User: The target is a HEPN domain-containing protein from Streptomyces, and the binder is a 70-residue minibinder.

Target sequence: MGECRDRRLGRCGEDDLALAGGYLRVAETAARHWIAQAPDDLLPLPILYNYRHSIELSLKWLIRKAAQCALREGYAGEEDLSPGQLDKRLRTHNIRRLADCLNRYLALLDLPKVEQRIDPESWTQLNWLDSEDATGETYRYAVVGHGVGRAPARSVQQNVNFYEQVNELHKLAHLLWGGYSAHLGEYEDWQIEYLEAMDTAGY

Starting binder: MSKLEALVKYIKENGSEEMYEKAKEVAEEILEEYGEDDEKVLNKFLDEYGEKYEDGLDTYRLMMEFLSKR

Here is the predicted structure of the unmutated complex.
């Protein structure tokens, strides 16, 4: 009964996966509107930002879930997977750091070898996103940096390929939020059932 | 031919083979389960396809093209 059914913000239903779903839905709704209307050069940037933010939050949730599963399996390695250390480790907007972290924690799980890492296509897309927006600023501002280091936030190439960027981020966001989250949730369910069976049998 | 069947044919002709196979699967499930009006069946197709597959924006774009020709 500690689980929150209340839909008000600031309650227990506000974890990173729930928030990632919200940003994904806003991005998808706006993307469909943008596709159905005459092109509007200003809409793609907010759309891209919301997809990017959904991806960041999904990665953070997946990292926590994989760490929980690893600890439940009896992980005894050198990296501290405790919730407090995860909170500190996940205080970043850097996509590559988050993707690397998820890869490390997937490798700890008793999964088939191909599932112990982010799939190659998603890995490529995450690296591409990191090269475009490592700090999370690319889609929010016209310029980045301060003083003499100020520069345009986006390259010319970024500005001419909006549909392809929107579509790529949409696919990646859905895969992480829906696909990977479901996969780890199923793995966790199996773990809990297995451990309960072992306890019942006296192991 | 229903509008949903015409859409799937349009996807076959204008999308990828993978997209066609996904669309065919979703459409067959809908047609088996519902004897519905053509308009509502198209909306249900988008919802179910988008829930199952990550390329739902490409499918939506193709559907908008399909509808603009009619």

What is the site like?

Reply: It is a helical surface formed by two stretches of the target. One supplies Ala31, Arg32, Ile35 and Ala36, and the other includes Tyr163, Val166, Asn167, His170, Lys171 and His174, so nonpolar patches lie beside polar and basic groups. The starting binder meets it with helix 4 and the loop just before it. All structures and binding effects described here come from computation rather than measurement.

User: Taking the starting binder as the template, what do Asp58 to Glu and Arg70 to Gln do?

Reply: Asp58, in helix 4, hydrogen-bonds to the target's Tyr163 and Asn167 and forms a salt bridge with Lys171, while the terminal Arg70 has no lasting contact. The variant is a better predicted binder and becomes the template. Glu58 gives up Asn167 and Lys171 but both bonds to and rests against Tyr163, and the binder's Leu57 gains contact with the target's Ile35 and Val166. Gln70 stays free. The longer acid may let the helix settle more snugly, though the two substitutions are not tested separately.

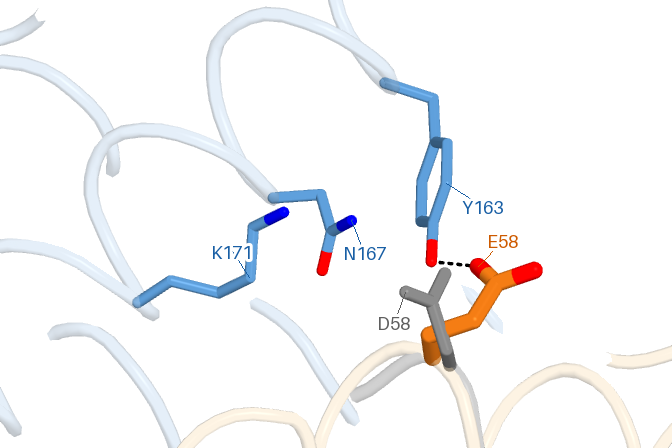
Asp58 to Glu, with the old side chain gray, the new one orange, and target residues Tyr163, Asn167 and Lys171 blue. The close-ups each come from a single predicted structure, whose polar contacts are dashed; only those that persist from model to model count as bonds in the text.

User: What about Glu58 to Ser with Arg61 to Tyr?

Reply: Glu58 holds the target's Tyr163, and Arg61, a turn further along, lies against that ring and Ile35. This step is expected to hurt badly. No reliable binding arrangement emerges, perhaps because both side chains around Tyr163 change at once.

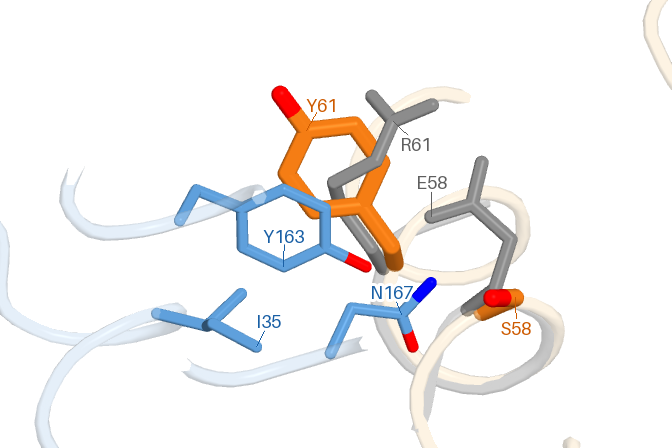
Glu58 to Ser and Arg61 to Tyr, overlaid on the template's pose near target Ile35, Tyr163 and Asn167.

User: And Glu58 to Arg alone?

Reply: This reverses the charge of the residue bonded to the target's Tyr163. The result is a far poorer predicted binder, with no clear placement on the target. A positive side chain probably loses that bond and sits uneasily near the target's Lys171.

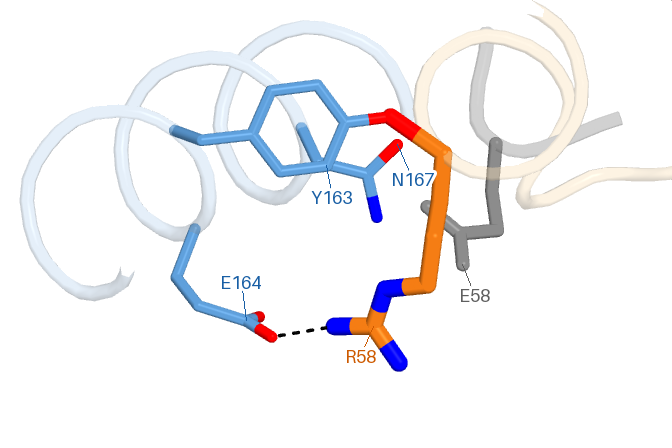
Glu58 to Arg beside target Tyr163, Glu164 and Asn167.

User: How do Tyr60 to Phe and Met64 to Leu fare?

Reply: Both sit in helix 4, where Tyr60 leans on the target's Arg32 and Ile35, and Met64 grazes Ile35 and Ala36. Predicted binding is much poorer, and the binder's position becomes uncertain. Either the missing hydroxyl or the shorter, branched leucine could be responsible.

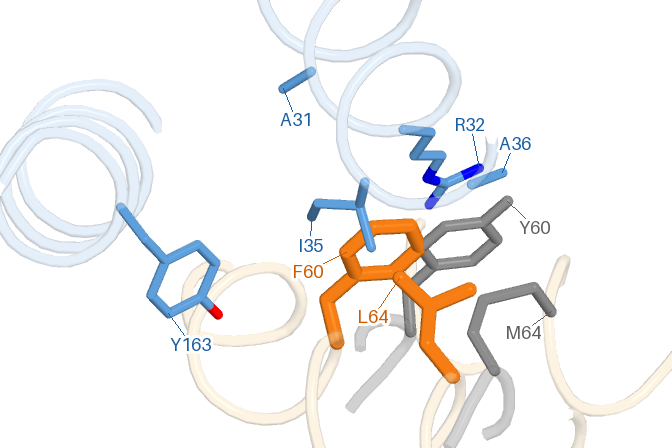
Tyr60 to Phe and Met64 to Leu, overlaid on the template's pose near target Arg32, Ile35 and Ala36.

User: What happens with Arg61 to Glu?

Reply: Arg61 lies across the target's Ile35 and Tyr163. The substitution is expected to hurt greatly, and it leaves no trustworthy model of the complex. Arginine's long chain and flat tip likely cover those residues in a way the shorter acid cannot.

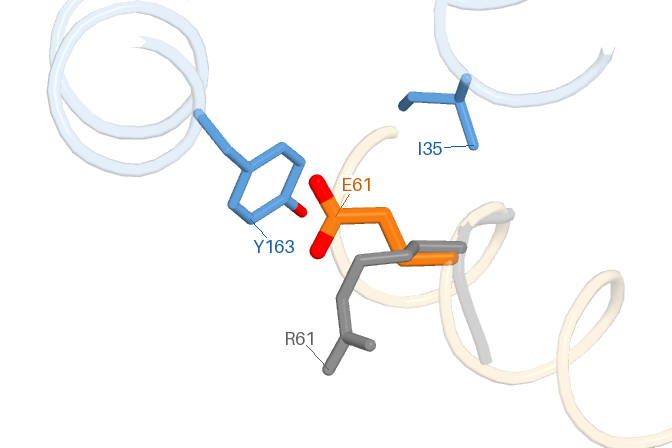
Arg61 to Glu, overlaid on the template's pose beside target Ile35 and Tyr163.

User: Suppose the step is Leu46 to Asp with Tyr60 to Trp?

Reply: Leu46, in helix 3, brushes the target's Arg32, and Tyr60 rests on Arg32 and Ile35. This is a poorer predicted binder, and it docks differently. Asp46 forms a salt bridge with Arg32 but comes near the like charge of the target's Glu28. Trp60 contacts Glu28, Ala31, Arg32 and His170 and hydrogen-bonds to Asn167. Charge repulsion, or a bulky ring that no longer meets Ile35, may outweigh the new contacts.

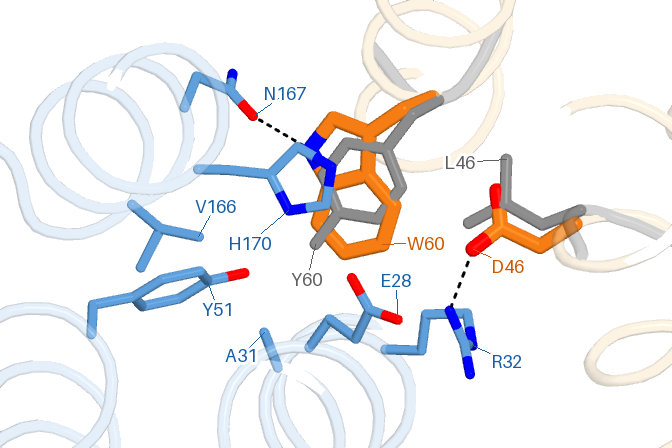
Leu46 to Asp and Tyr60 to Trp, with the template overlaid on the new pose near target Glu28, Arg32, Asn167 and His170.

User: What does Asp55 to Asn do?

Reply: Asp55, in the loop before helix 4, only skims the target's Lys171. The change is expected to hurt, and the binder has no dependable placement. Since the shape is nearly unchanged, the charge probably matters, either by attracting Lys171 or by steadying the loop.

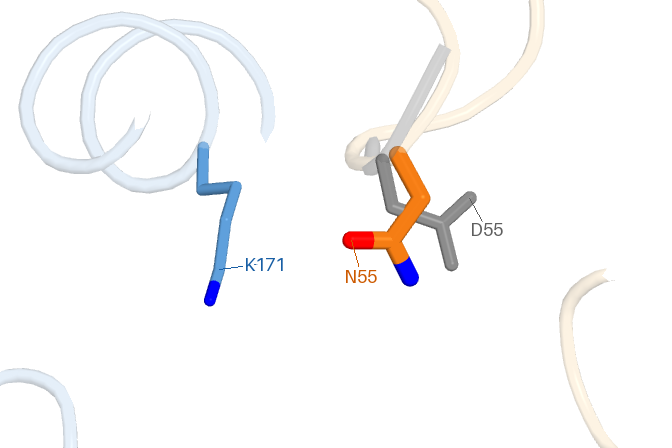
Asp55 to Asn beside target Lys171.

User: And Glu54 to Ala with Tyr60 to Phe?

Reply: Glu54, in the same loop, lies against the target's Lys171, while Tyr60 meets Arg32 and Ile35. Together the substitutions give a much poorer predicted binder with no settled pose. Losing the loop contact may contribute, but it cannot be separated from losing the hydroxyl.

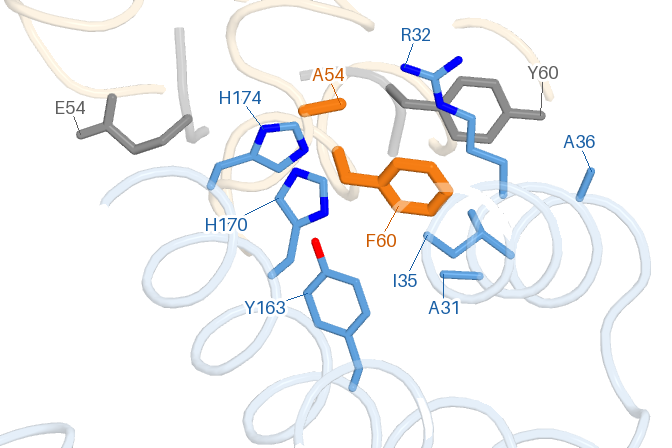
Glu54 to Ala and Tyr60 to Phe, overlaid on the template's pose near target Arg32, Ile35, His170 and His174.

User: What of Leu46 to Met with Tyr60 to Phe?

Reply: Both original residues touch the target's Arg32, Leu46 only lightly, and Tyr60 also reaches Ile35. The pair is expected to hurt severely, and the docking is again unresolved. Suspicion falls on Phe60, which recurs with different partners.

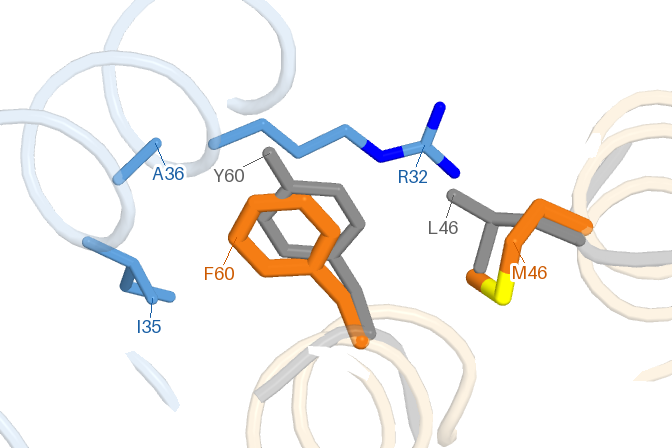
Leu46 to Met and Tyr60 to Phe, overlaid on the template's pose near target Arg32, Ile35 and Ala36.

User: How about Asp47 to Ser with Glu58 to His?

Reply: Asp47, in helix 3, has no persistent contact, whereas Glu58 bonds to the target's Tyr163. This variant is a far poorer predicted binder that cannot be placed reliably. Histidine, serine and arginine all remove the acid at position 58, which suggests that it matters, although only arginine is tested alone.

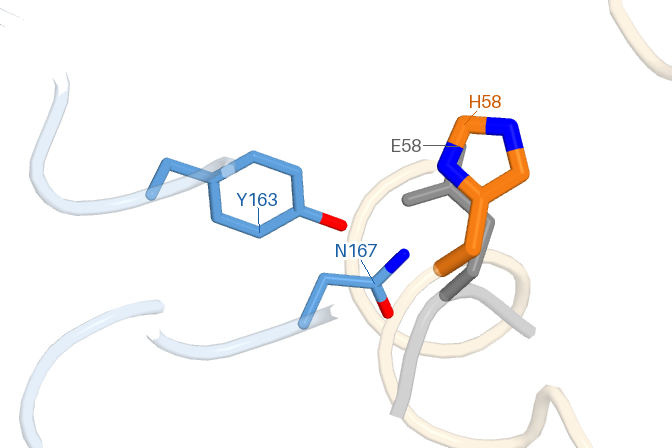
Glu58 to His beside target Tyr163 and Asn167.

User: What does Tyr60 to Phe do by itself?

Reply: It removes just the hydroxyl from the ring lying on the target's Arg32 and Ile35. That is enough to make a far poorer predicted binder, without a clear pose, and it could account for the earlier pairs containing Phe60. Tyr60 shows no hydrogen bond to the target, so the contacts do not explain the loss.

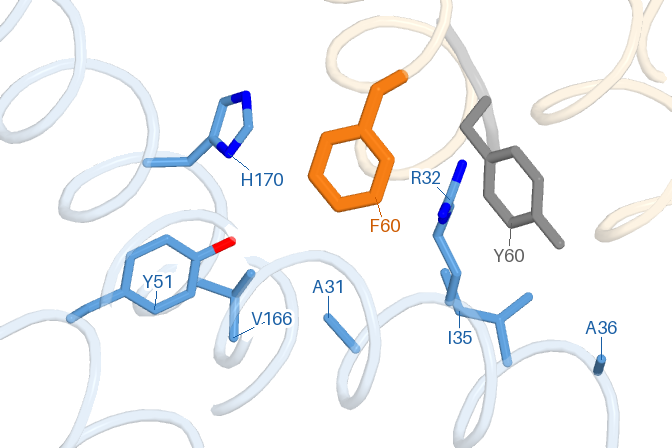
Tyr60 to Phe among target residues including Ala31, Arg32, Ile35, Tyr51 and His170.

User: And Lys9 to Glu together with Tyr60 to Phe?

Reply: Lys9, in helix 1, makes no regular contact, and Tyr60 sits on the target's Arg32 and Ile35. Predicted binding is again much poorer, with the complex ill defined. The charge reversal apparently cannot make up for Phe60.

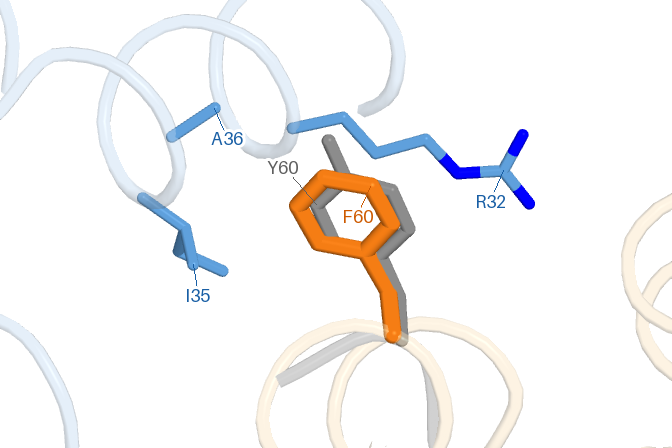
Tyr60 to Phe, overlaid on the template's pose near target Arg32, Ile35 and Ala36.

User: What comes of Leu57 to Tyr with Tyr60 to Ile?

Reply: Leu57, in helix 4, nestles among the target's Ala31, Ile35, Val166 and His170, next to Tyr60 on Arg32 and Ile35. This step is expected to hurt. The binder shifts, with Tyr57 lying against His170, Lys171 and His174 and making a backbone hydrogen bond with His170, while Ile60 meets Glu28, Arg32 and His170. Tyrosine may be too large for leucine's nonpolar niche, though replacing Tyr60 could also drive the move.

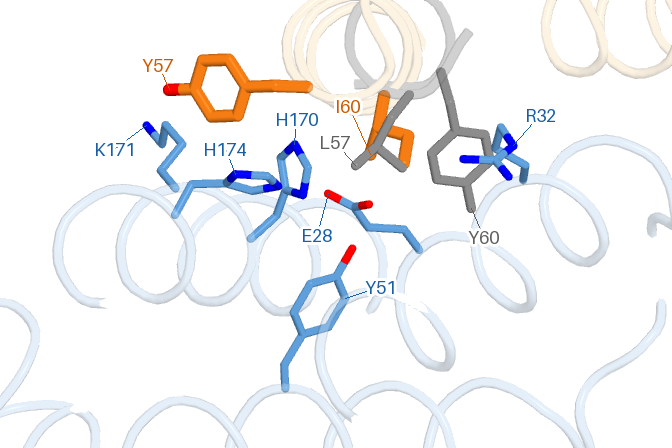
Leu57 to Tyr and Tyr60 to Ile, with the template overlaid on the new pose near target Glu28, Arg32, His170, Lys171 and His174.

User: What about Lys52 to Arg?

Reply: Lys52, in helix 3, has no stable contact with the target. The variant is a far better predicted binder and becomes the template. Arg52 only brushes the target's His174, but the neighbouring binder residue Glu51 gains a backbone hydrogen bond with that histidine. Arginine may help seat the end of helix 3, since its own contact seems too light to explain so large a gain.

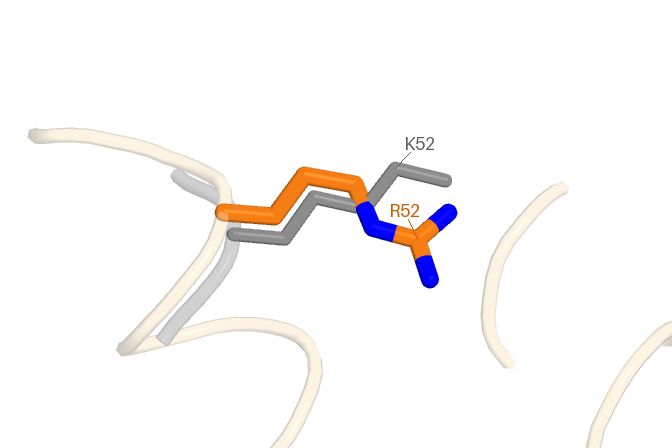
Lys52 to Arg, with no target residue close enough to be drawn.

User: How do Leu31 to Arg and Gly50 to Leu fare?

Reply: The binder's Leu31, in helix 2, does not engage the target, while Gly50, in helix 3, has a backbone hydrogen bond with the target's His174. These substitutions are expected to hurt greatly, and no convincing pose remains. A leucine may block the close approach that glycine allows, or arginine may disturb the binder's own fold.

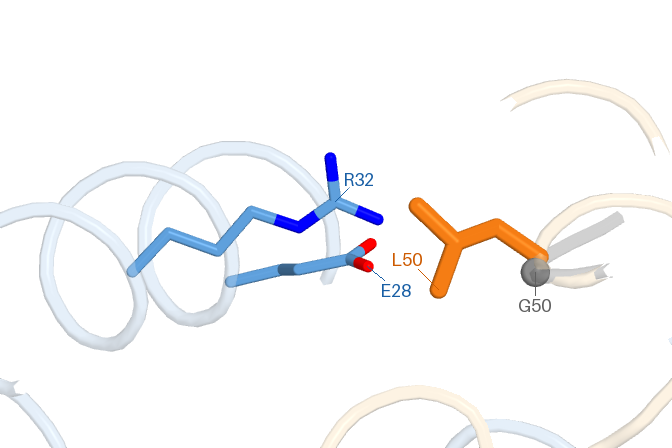
Gly50 to Leu, overlaid on the template's pose with target Glu28 and Arg32.

User: And Glu54 to Ser with Met63 to Ala?

Reply: In this template Glu54 rests against the target's Lys171 and His174, and Met63, in helix 4, has no lasting contact. The step is expected to help, and both substitutions are kept. Ser54 retains those contacts and adds a hydrogen bond to His174, while Ala63 stays off the target. Elsewhere, the target's Arg32 gains a backbone hydrogen bond with the binder's Leu46 and a salt bridge with Asp47, and Met64 settles onto the target's Ile35. The small hydroxyl side chain plausibly suits His174, but an indirect effect of Ala63 is also possible.

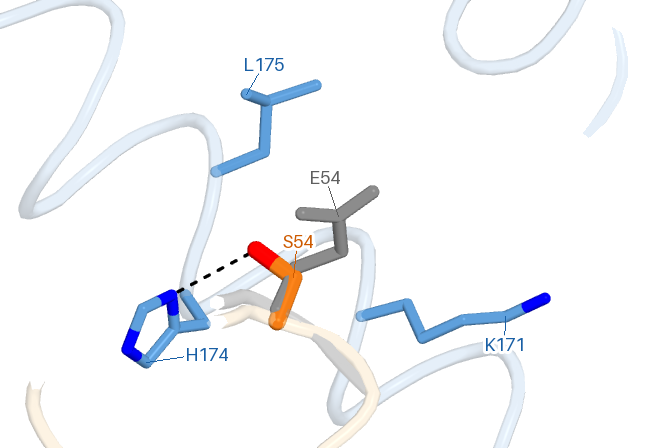
Glu54 to Ser beside target Lys171, His174 and Leu175.

User: Which design is best overall?

Reply: The one carrying Lys52 to Arg, Glu54 to Ser, Asp58 to Glu, Met63 to Ala and Arg70 to Gln. It is a far better predicted binder than the start, and its interface is modelled with confidence.

Final binder: MSKLEALVKYIKENGSEEMYEKAKEVAEEILEEYGEDDEKVLNKFLDEYGERYSDGLETYRLAMEFLSKQ

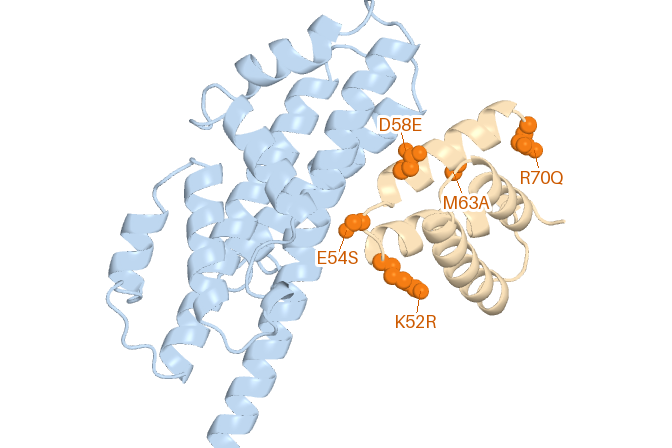
The whole final complex, with the target pale blue, the binder pale orange and the side chains that differ from the start as orange spheres.

User: So what does this target want from a binder?

Reply: The predictions favor a helix that covers the target's Ile35 and Tyr163. On the binder, that means a leucine at 57 for the nonpolar niche, an acid at 58 that bonds to Tyr163, a tyrosine with its hydroxyl at 60 and a long arginine at 61, with Met64 at the edge.

They also favor a hold on the target's His174, through backbone bonds at the binder's Gly50 and Glu51 and a small polar residue at 54, with arginine at 52 alongside. Binder acids at 47 and 55 suit the target's Arg32 and Lys171.

They disfavor phenylalanine at 60, reversed charges at 58 or 61, and a neutral amide at 55. Bulkier residues at 50, 57 and 60 also look risky, though that evidence comes only from paired substitutions.